The target is an isomerase from Actinomycetes.

Target sequence (possibly a single domain): MFRVTIRGAFEELGKDEREALRTAVGSFQVGFTEAGTFTCDQSLSAFTFRCQVPAEEPDDGEHEATERAIAVLTAHGHPHRILRVGVTDMPDIKIRRKGKRG

Starting nanobody, numbered sequentially along the chain: QVQLQESGGGLVQAGGSLRLSCAASGRDSYLLNMGWFRQAPGKEREFVTAISSRRGTTNYADSVKGRFTISRDNAKNTAYLQMNSLKPEDTAVYYCAGNWDNYLRRAEYYNYWGQGTQVTVSS

Predicted starting complex, target first:
Amino acid sequence: MFRVTIRGAFEELGKDEREALRTAVGSFQVGFTEAGTFTCDQSLSAFTFRCQVPAEEPDDGEHEATERAIAVLTAHGHPHRILRVGVTDMPDIKIRRKGKRG
Amino acid sequence: QVQLQESGGGLVQAGGSLRLSCAASGRDSYLLNMGWFRQAPGKEREFVTAISSRRGTTNYADSVKGRFTISRDNAKNTAYLQMNSLKPEDTAVYYCAGNWDNYLRRAEYYNYWGQGTQVTVSS
């Protein structure tokens, strides 16, 4: 399971697109989801997109996670440029939470 | 920061072959696309070829189709350009480039560039 953070800039957003984005960002969702979440400022110029990506194949790594997160971002349909992509492998954190029940 | 380093350039006779490598390194260096541009003296930089992702959508300039092959090895974070049947007009500095966007051919969409490696093809 990977967490992917994409930092970018929106390009050529129309009035209807800006309204839709303001509604989605106002929901206070900032976590990593499979559909991805946007955080951005009021100007809607720069964004951070957080996406949770499961491994599809046993040897999938950071390149595959990056590719899939970018595909999820692109599917939202907002013109953009990507400035940076960060990937974190999430191996054991959930297991440790469940192990403290004794 | 992503750094790109080319290797494998040099002098070769027409009809010969060379293989260029481009190693990507640094934090967050897992680029969606890697490619090659070239620039001959007194000419504008031109697109040569690019490859997207592990499954490898490729794009080639018409002038190199059938002679050049791009590939990548994600485990080594490296792209390769096999250049066969080289011609004197292939003489140029070859630049590796990488980006995160869906556009393969346009230099303005590439965020990261190598320092270049000279390829010289003599007759």

None of these binders was made or tested, so every structure and binding effect here is a computed prediction.

The first mutant combined L31F in the binder's CDR1 with R54G in CDR2. Leu31 had only grazed the target's His63, while Arg54 formed salt bridges with its Asp59, Asp60 and Glu64. Predicted binding went up, and this became the working design.

Phe31 still only grazed His63. Gly54 gave up the salt bridges, but its backbone hydrogen-bonded to the target's Glu67, and the binder's Asp28 gained packing against target Arg84. Dropping a long side chain may have let CDR2 settle closer to the helix, though neither mutation was tried alone.

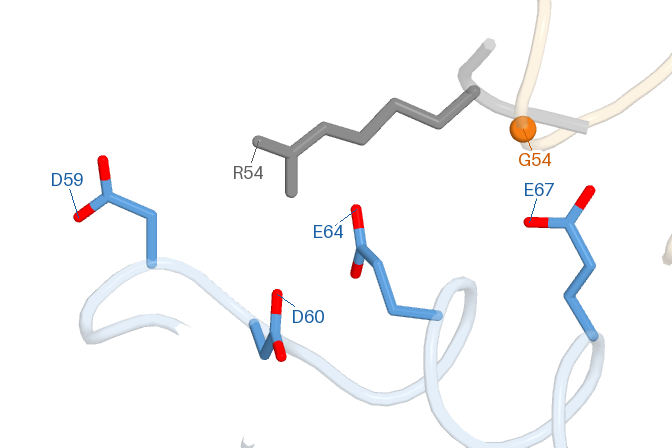
R54G near target Asp59, Asp60, Glu64 and Glu67, with the old side chain gray, the new one orange and target residues blue. The close-ups each come from a single predicted structure, whose polar contacts are dashed; a bond that most other predictions lack is treated as absent in the text.

Next came R27K, F31M and L32I, all in CDR1. Arg27 had brushed the target's Gly86 and Val87, Phe31 its His63, and Leu32 had packed against its Ile70. The binder was now predicted to bind far less readily, and the mutations were dropped. No reliable pose emerged. Isoleucine branches nearer the backbone than leucine and may have fitted poorly, but any of the changes could have been responsible.

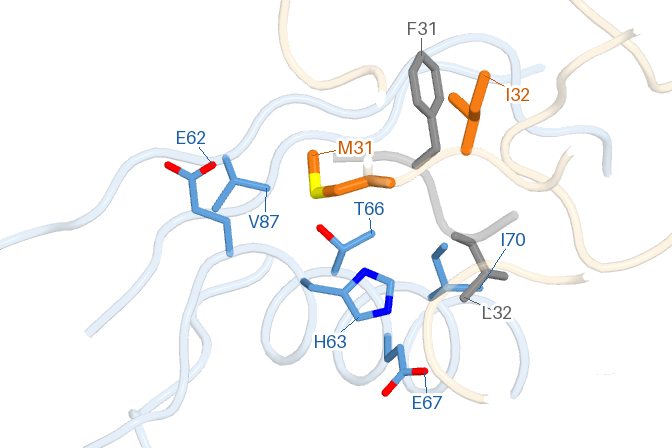
F31M and L32I near target His63, Glu67 and Ile70.

Y30H, R55G and D101N spanned all three CDRs. Tyr30 had rested on the target's Glu62 and His63, and Arg55 had skimmed its Glu67. Asp101 had packed against target Arg81 and hydrogen-bonded to the backbone of Ile82. Modelled affinity fell far below the working design's. With no convincing pose to inspect, the loss could not be traced to one mutation.

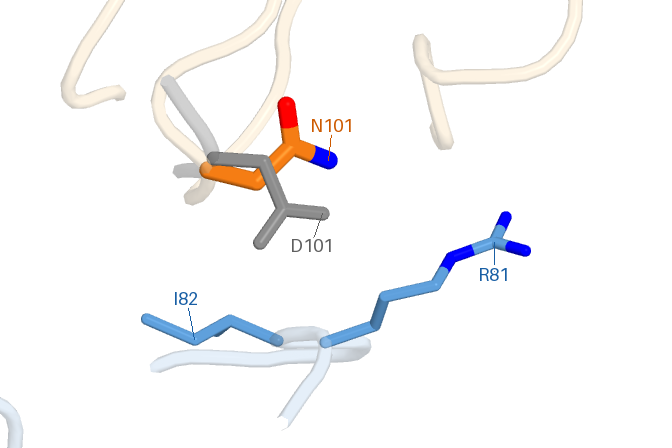
D101N overlaid on the working design's pose, beside target Arg81 and Ile82.

Another mutant carried R27T, D101V and N111L. Arg27 and CDR3's Asn111 had made only light contact, the latter with the target's Ile82 and Leu83, while Asp101 held the hydrogen bond to Ile82. Predicted binding dropped sharply, with no dependable pose. Valine's side chain cannot hydrogen-bond, which may have mattered beside the target's exposed backbone.

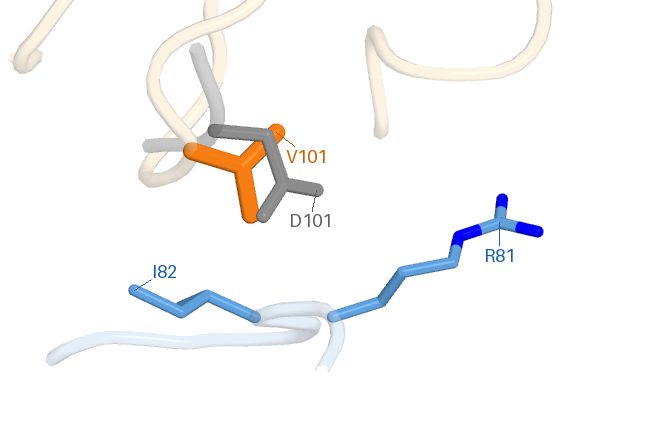
D101V overlaid on the working design's pose, beside target Arg81 and Ile82.

F31Q and N111V replaced residues at the edge of the interface, Phe31 by the target's His63 and Asn111 by its Ile82 and Leu83. This binder was expected to engage the target much less readily. It could not be placed with confidence, and such faint original contacts did not explain why.

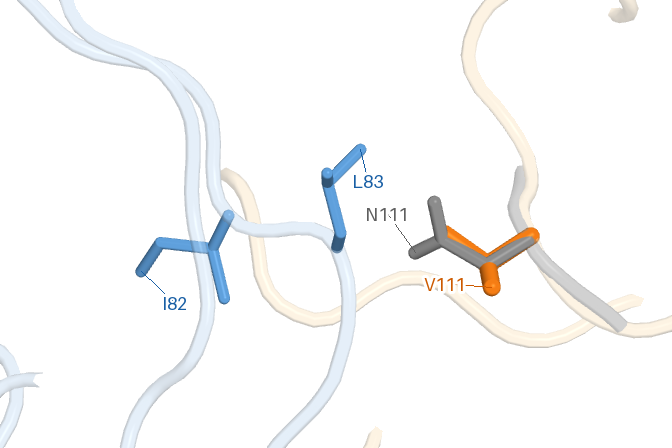
N111V overlaid on the working design's pose, beside target Ile82 and Leu83.

R27F came alone, putting an aromatic ring where arginine had brushed the target's Gly86 and Val87. Computed affinity was greatly diminished, and no credible pose remained. Arg27 therefore seemed to matter more than its contacts suggested, perhaps by supporting the shape of CDR1.

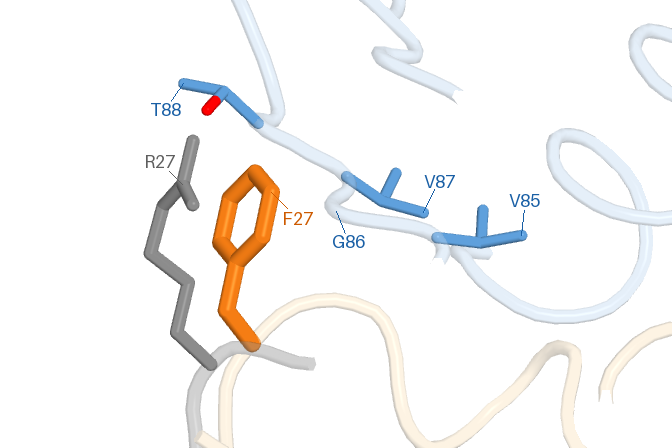
R27F overlaid on the working design's pose, near target Gly86 and Val87.

L32P and D101L changed the leucine lying against the target's Ile70 and the aspartate bonded to its Ile82 backbone. Predicted binding was far down on the working design, without a trustworthy pose. Proline could have distorted CDR1, and leucine offered no polar group at position 101. Either might have been enough.

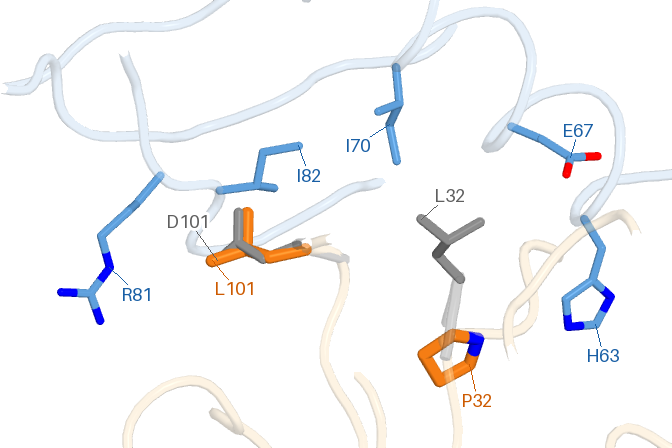
L32P and D101L overlaid on the working design's pose, near target Ile70, Arg81 and Ile82.

D101F changed only the aspartate beside the target's Arg81 and Ile82. The binder was modelled to bind much less readily and found no convincing pose. Here the loss belonged to position 101 alone, suggesting that a bulky nonpolar ring could not replace a small hydrogen-bonding group at the edge of this strand.

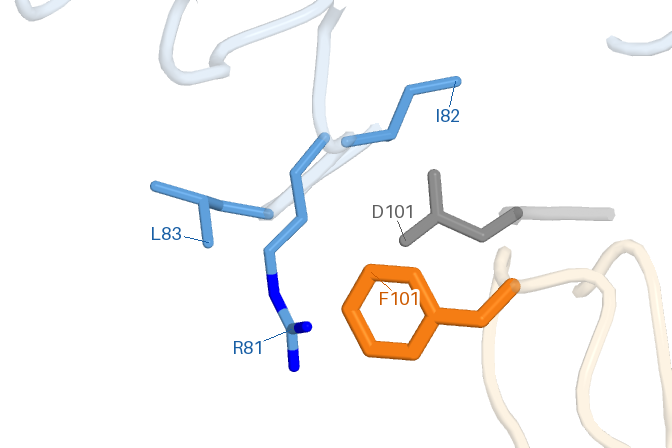
D101F beside target Arg81, Ile82 and Leu83.

R27T and Y30D removed Arg27's light touch on the target's Gly86 and Val87, along with Tyr30's packing on its Glu62 and His63. Predicted affinity declined steeply, and the pose was uncertain. Aspartate would have put a negative charge near Glu62 in place of a ring, although losing Arg27 was also a plausible cause.

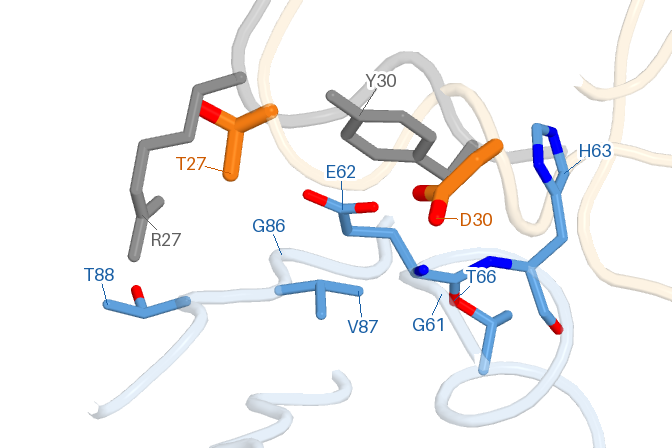
Y30D and R27T overlaid on the working design's pose, near target Glu62, His63, Gly86 and Val87.

Y30A was paired with Y112P. Tyr30 had leaned on the target's Glu62 and His63, while Tyr112, at the end of CDR3, had just reached its Leu83 and Arg84. Computed binding fell a long way, leaving no reliable pose. Alanine was probably too short to keep the packing, and proline may have strained the base of the loop.

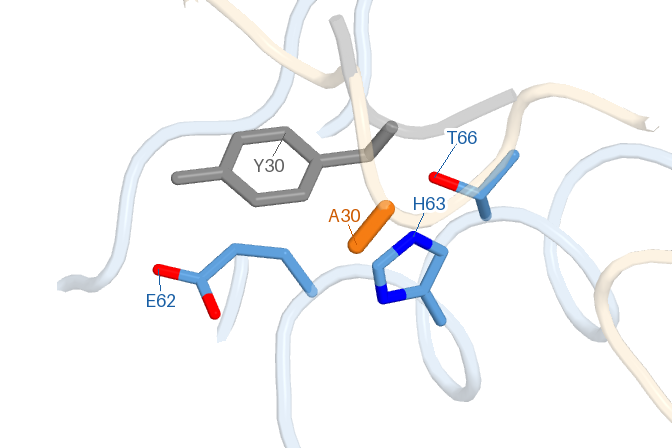
Y30A overlaid on the working design's pose, near target Glu62, His63 and Thr66.

S53G removed a small CDR2 side chain that by then only skimmed the target's His63. The binder was predicted to bind more readily, and this became the working design. Gly53 made just a glancing contact with target Glu67, so new contacts hardly explained the gain. A second glycine beside Gly54 may have eased the loop's fit against the helix.

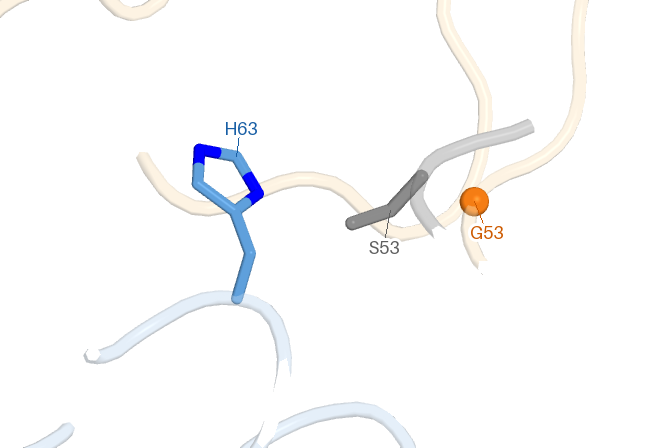
S53G near target His63.

Y30H and D101N returned, this time without R55G. Tyr30 had packed on the target's Glu62 and His63, and Asp101 on its Arg81 and Ile82, with a hydrogen bond to the Ile82 backbone. Modelled affinity diminished, so the pair was set aside.

His30 kept the tyrosine's contacts. Asn101 kept its hold on Ile82 but no longer packed against Arg81. That lost contact, perhaps with the lost negative charge, may have been the cost in this setting.

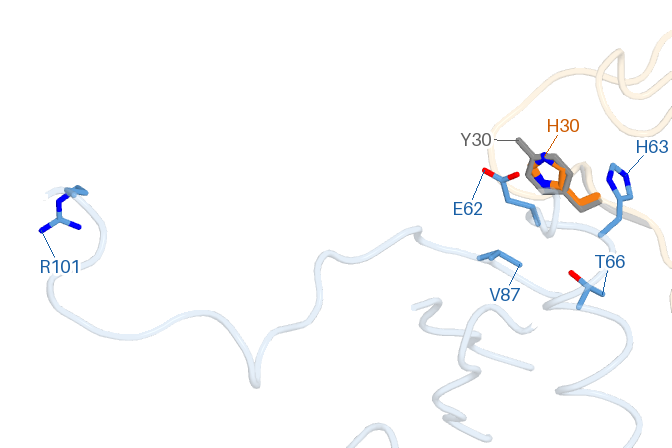
Y30H near target Glu62, His63 and Thr66.

Y30H was then combined with N99G and Y109R in CDR3. Tyr30 had sat against the target's Glu62 and His63, Asn99 had no lasting target contact, and Tyr109 had packed on target Arg81. Predicted binding rose, and all three mutations entered the working design.

His30 preserved the packing, and Gly99 stayed out of contact. Arg109 formed a salt bridge with the target's Glu11 and still lay against Arg81, despite their like charges. The backbone of the binder's Glu108 also gained a hydrogen bond to Arg81. These polar links plausibly helped, though no mutation's share was isolated.

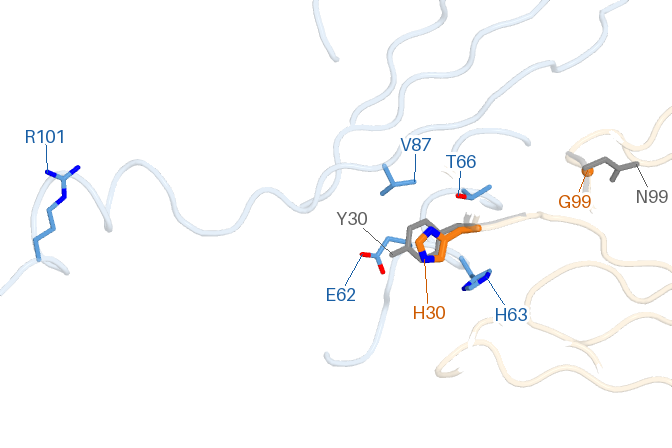
Y30H and N99G, with target Glu62, His63 and Thr66 among the residues drawn.

D101N appeared again, now with Y103P. Asp101 still packed on the target's Arg81 and Ile82 and bonded to the Ile82 backbone, while Tyr103 had no consistent target contact. The binder was expected to bind more readily than the working design, and both mutations were kept.

This time Asn101 retained all of the aspartate's contacts, including Arg81, and Pro103 made no steady ones. Proline may have stiffened CDR3 in a useful shape. Given its mixed history, asparagine looked acceptable in the right surroundings, without clearly being the source of the gain.

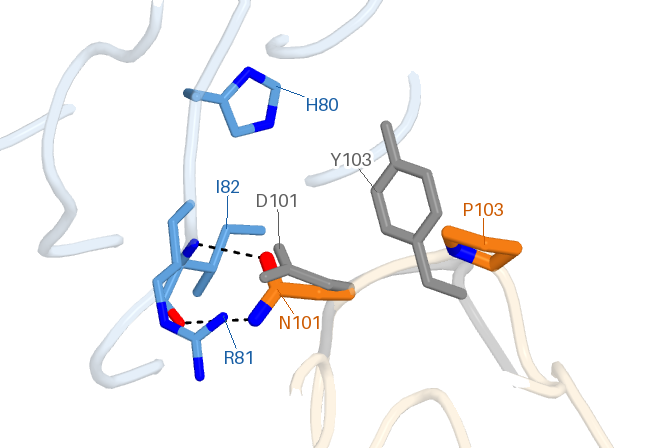
D101N and Y103P near target His80, Arg81 and Ile82.

D28H replaced a CDR1 aspartate that packed on the target's Arg84 and Val85 and formed a salt bridge with Arg84. Predicted affinity decreased, and Asp28 stayed. His28 extended the packing to target Gly86 and hydrogen-bonded to the Val85 backbone, but lost the salt bridge. The charge pairing was apparently worth more than the added contact.

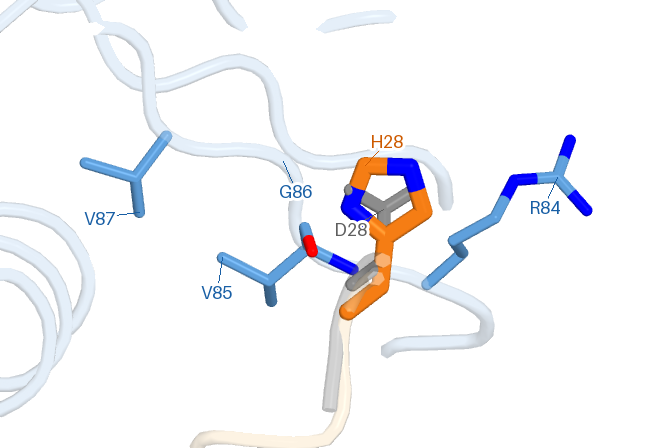
D28H beside target Arg84, Val85, Gly86 and Val87.

F31D and N101T altered Phe31, which grazed the target's His63, and Asn101, which packed on its Arg81 and Ile82 and bonded to the Ile82 backbone. Computed binding was down heavily, with no dependable pose, and both mutations were discarded. Threonine's shorter, branched side chain may have missed the hydrogen bond, or Asp31 may have been repelled by the acidic helix.

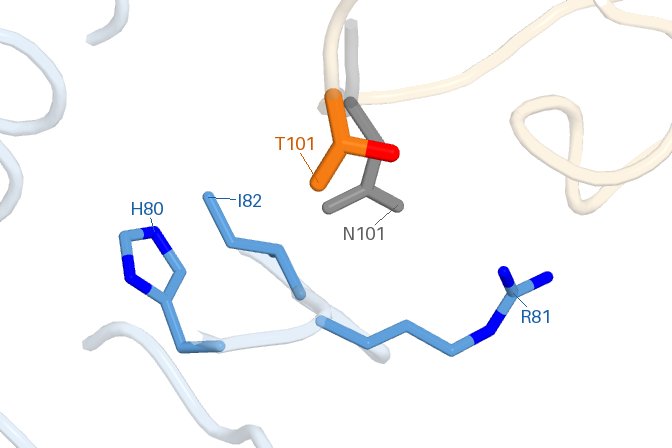
N101T overlaid on the working design's pose, near target His80, Arg81 and Ile82.

The best design overall carried Y30H, L31F, S53G, R54G, N99G, D101N, Y103P and Y109R. It had a confidently modelled interface and was predicted to bind far better than the starting nanobody.

Final sequence: QVQLQESGGGLVQAGGSLRLSCAASGRDSHFLNMGWFRQAPGKEREFVTAISGGRGTTNYADSVKGRFTISRDNAKNTAYLQMNSLKPEDTAVYYCAGGWNNPLRRAERYNYWGQGTQVTVSS

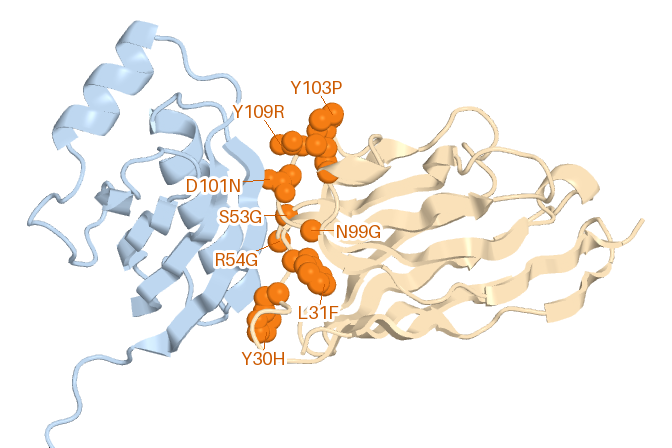
The final complex, with the target pale blue, the binder pale orange and side chains that differ from the start as orange spheres.

The predictions favored a binder that spanned the target's helix and neighboring strands. On the helix, they favored a ring at binder position 30 against Glu62 and His63, Leu32 against Glu67 and Ile70, and glycines at 53 and 54, with the backbone of 54 bonding to Glu67. The framework's Asn74 and Asn77 also met His63. The binder's Trp100, which was never varied, bridged Ile70 and the strand from Ile82 to Val85.

Along that strand, the predictions favored polar partners: Asp28 for the target's Arg84, aspartate or asparagine at 101 for its Ile82 backbone, and Arg109 reaching its Glu11 and His80 backbone. The binder's Glu108 backbone and Asn111 added hydrogen bonds to Arg81 and Ile82.

The clearest things to avoid were phenylalanine at 27 or 101 and trading Asp28's charge for histidine. Other replacements of Arg27, Phe31, Leu32 or Asn111, small residues at 30, and valine, leucine or threonine at 101 also fared badly, though only in combinations.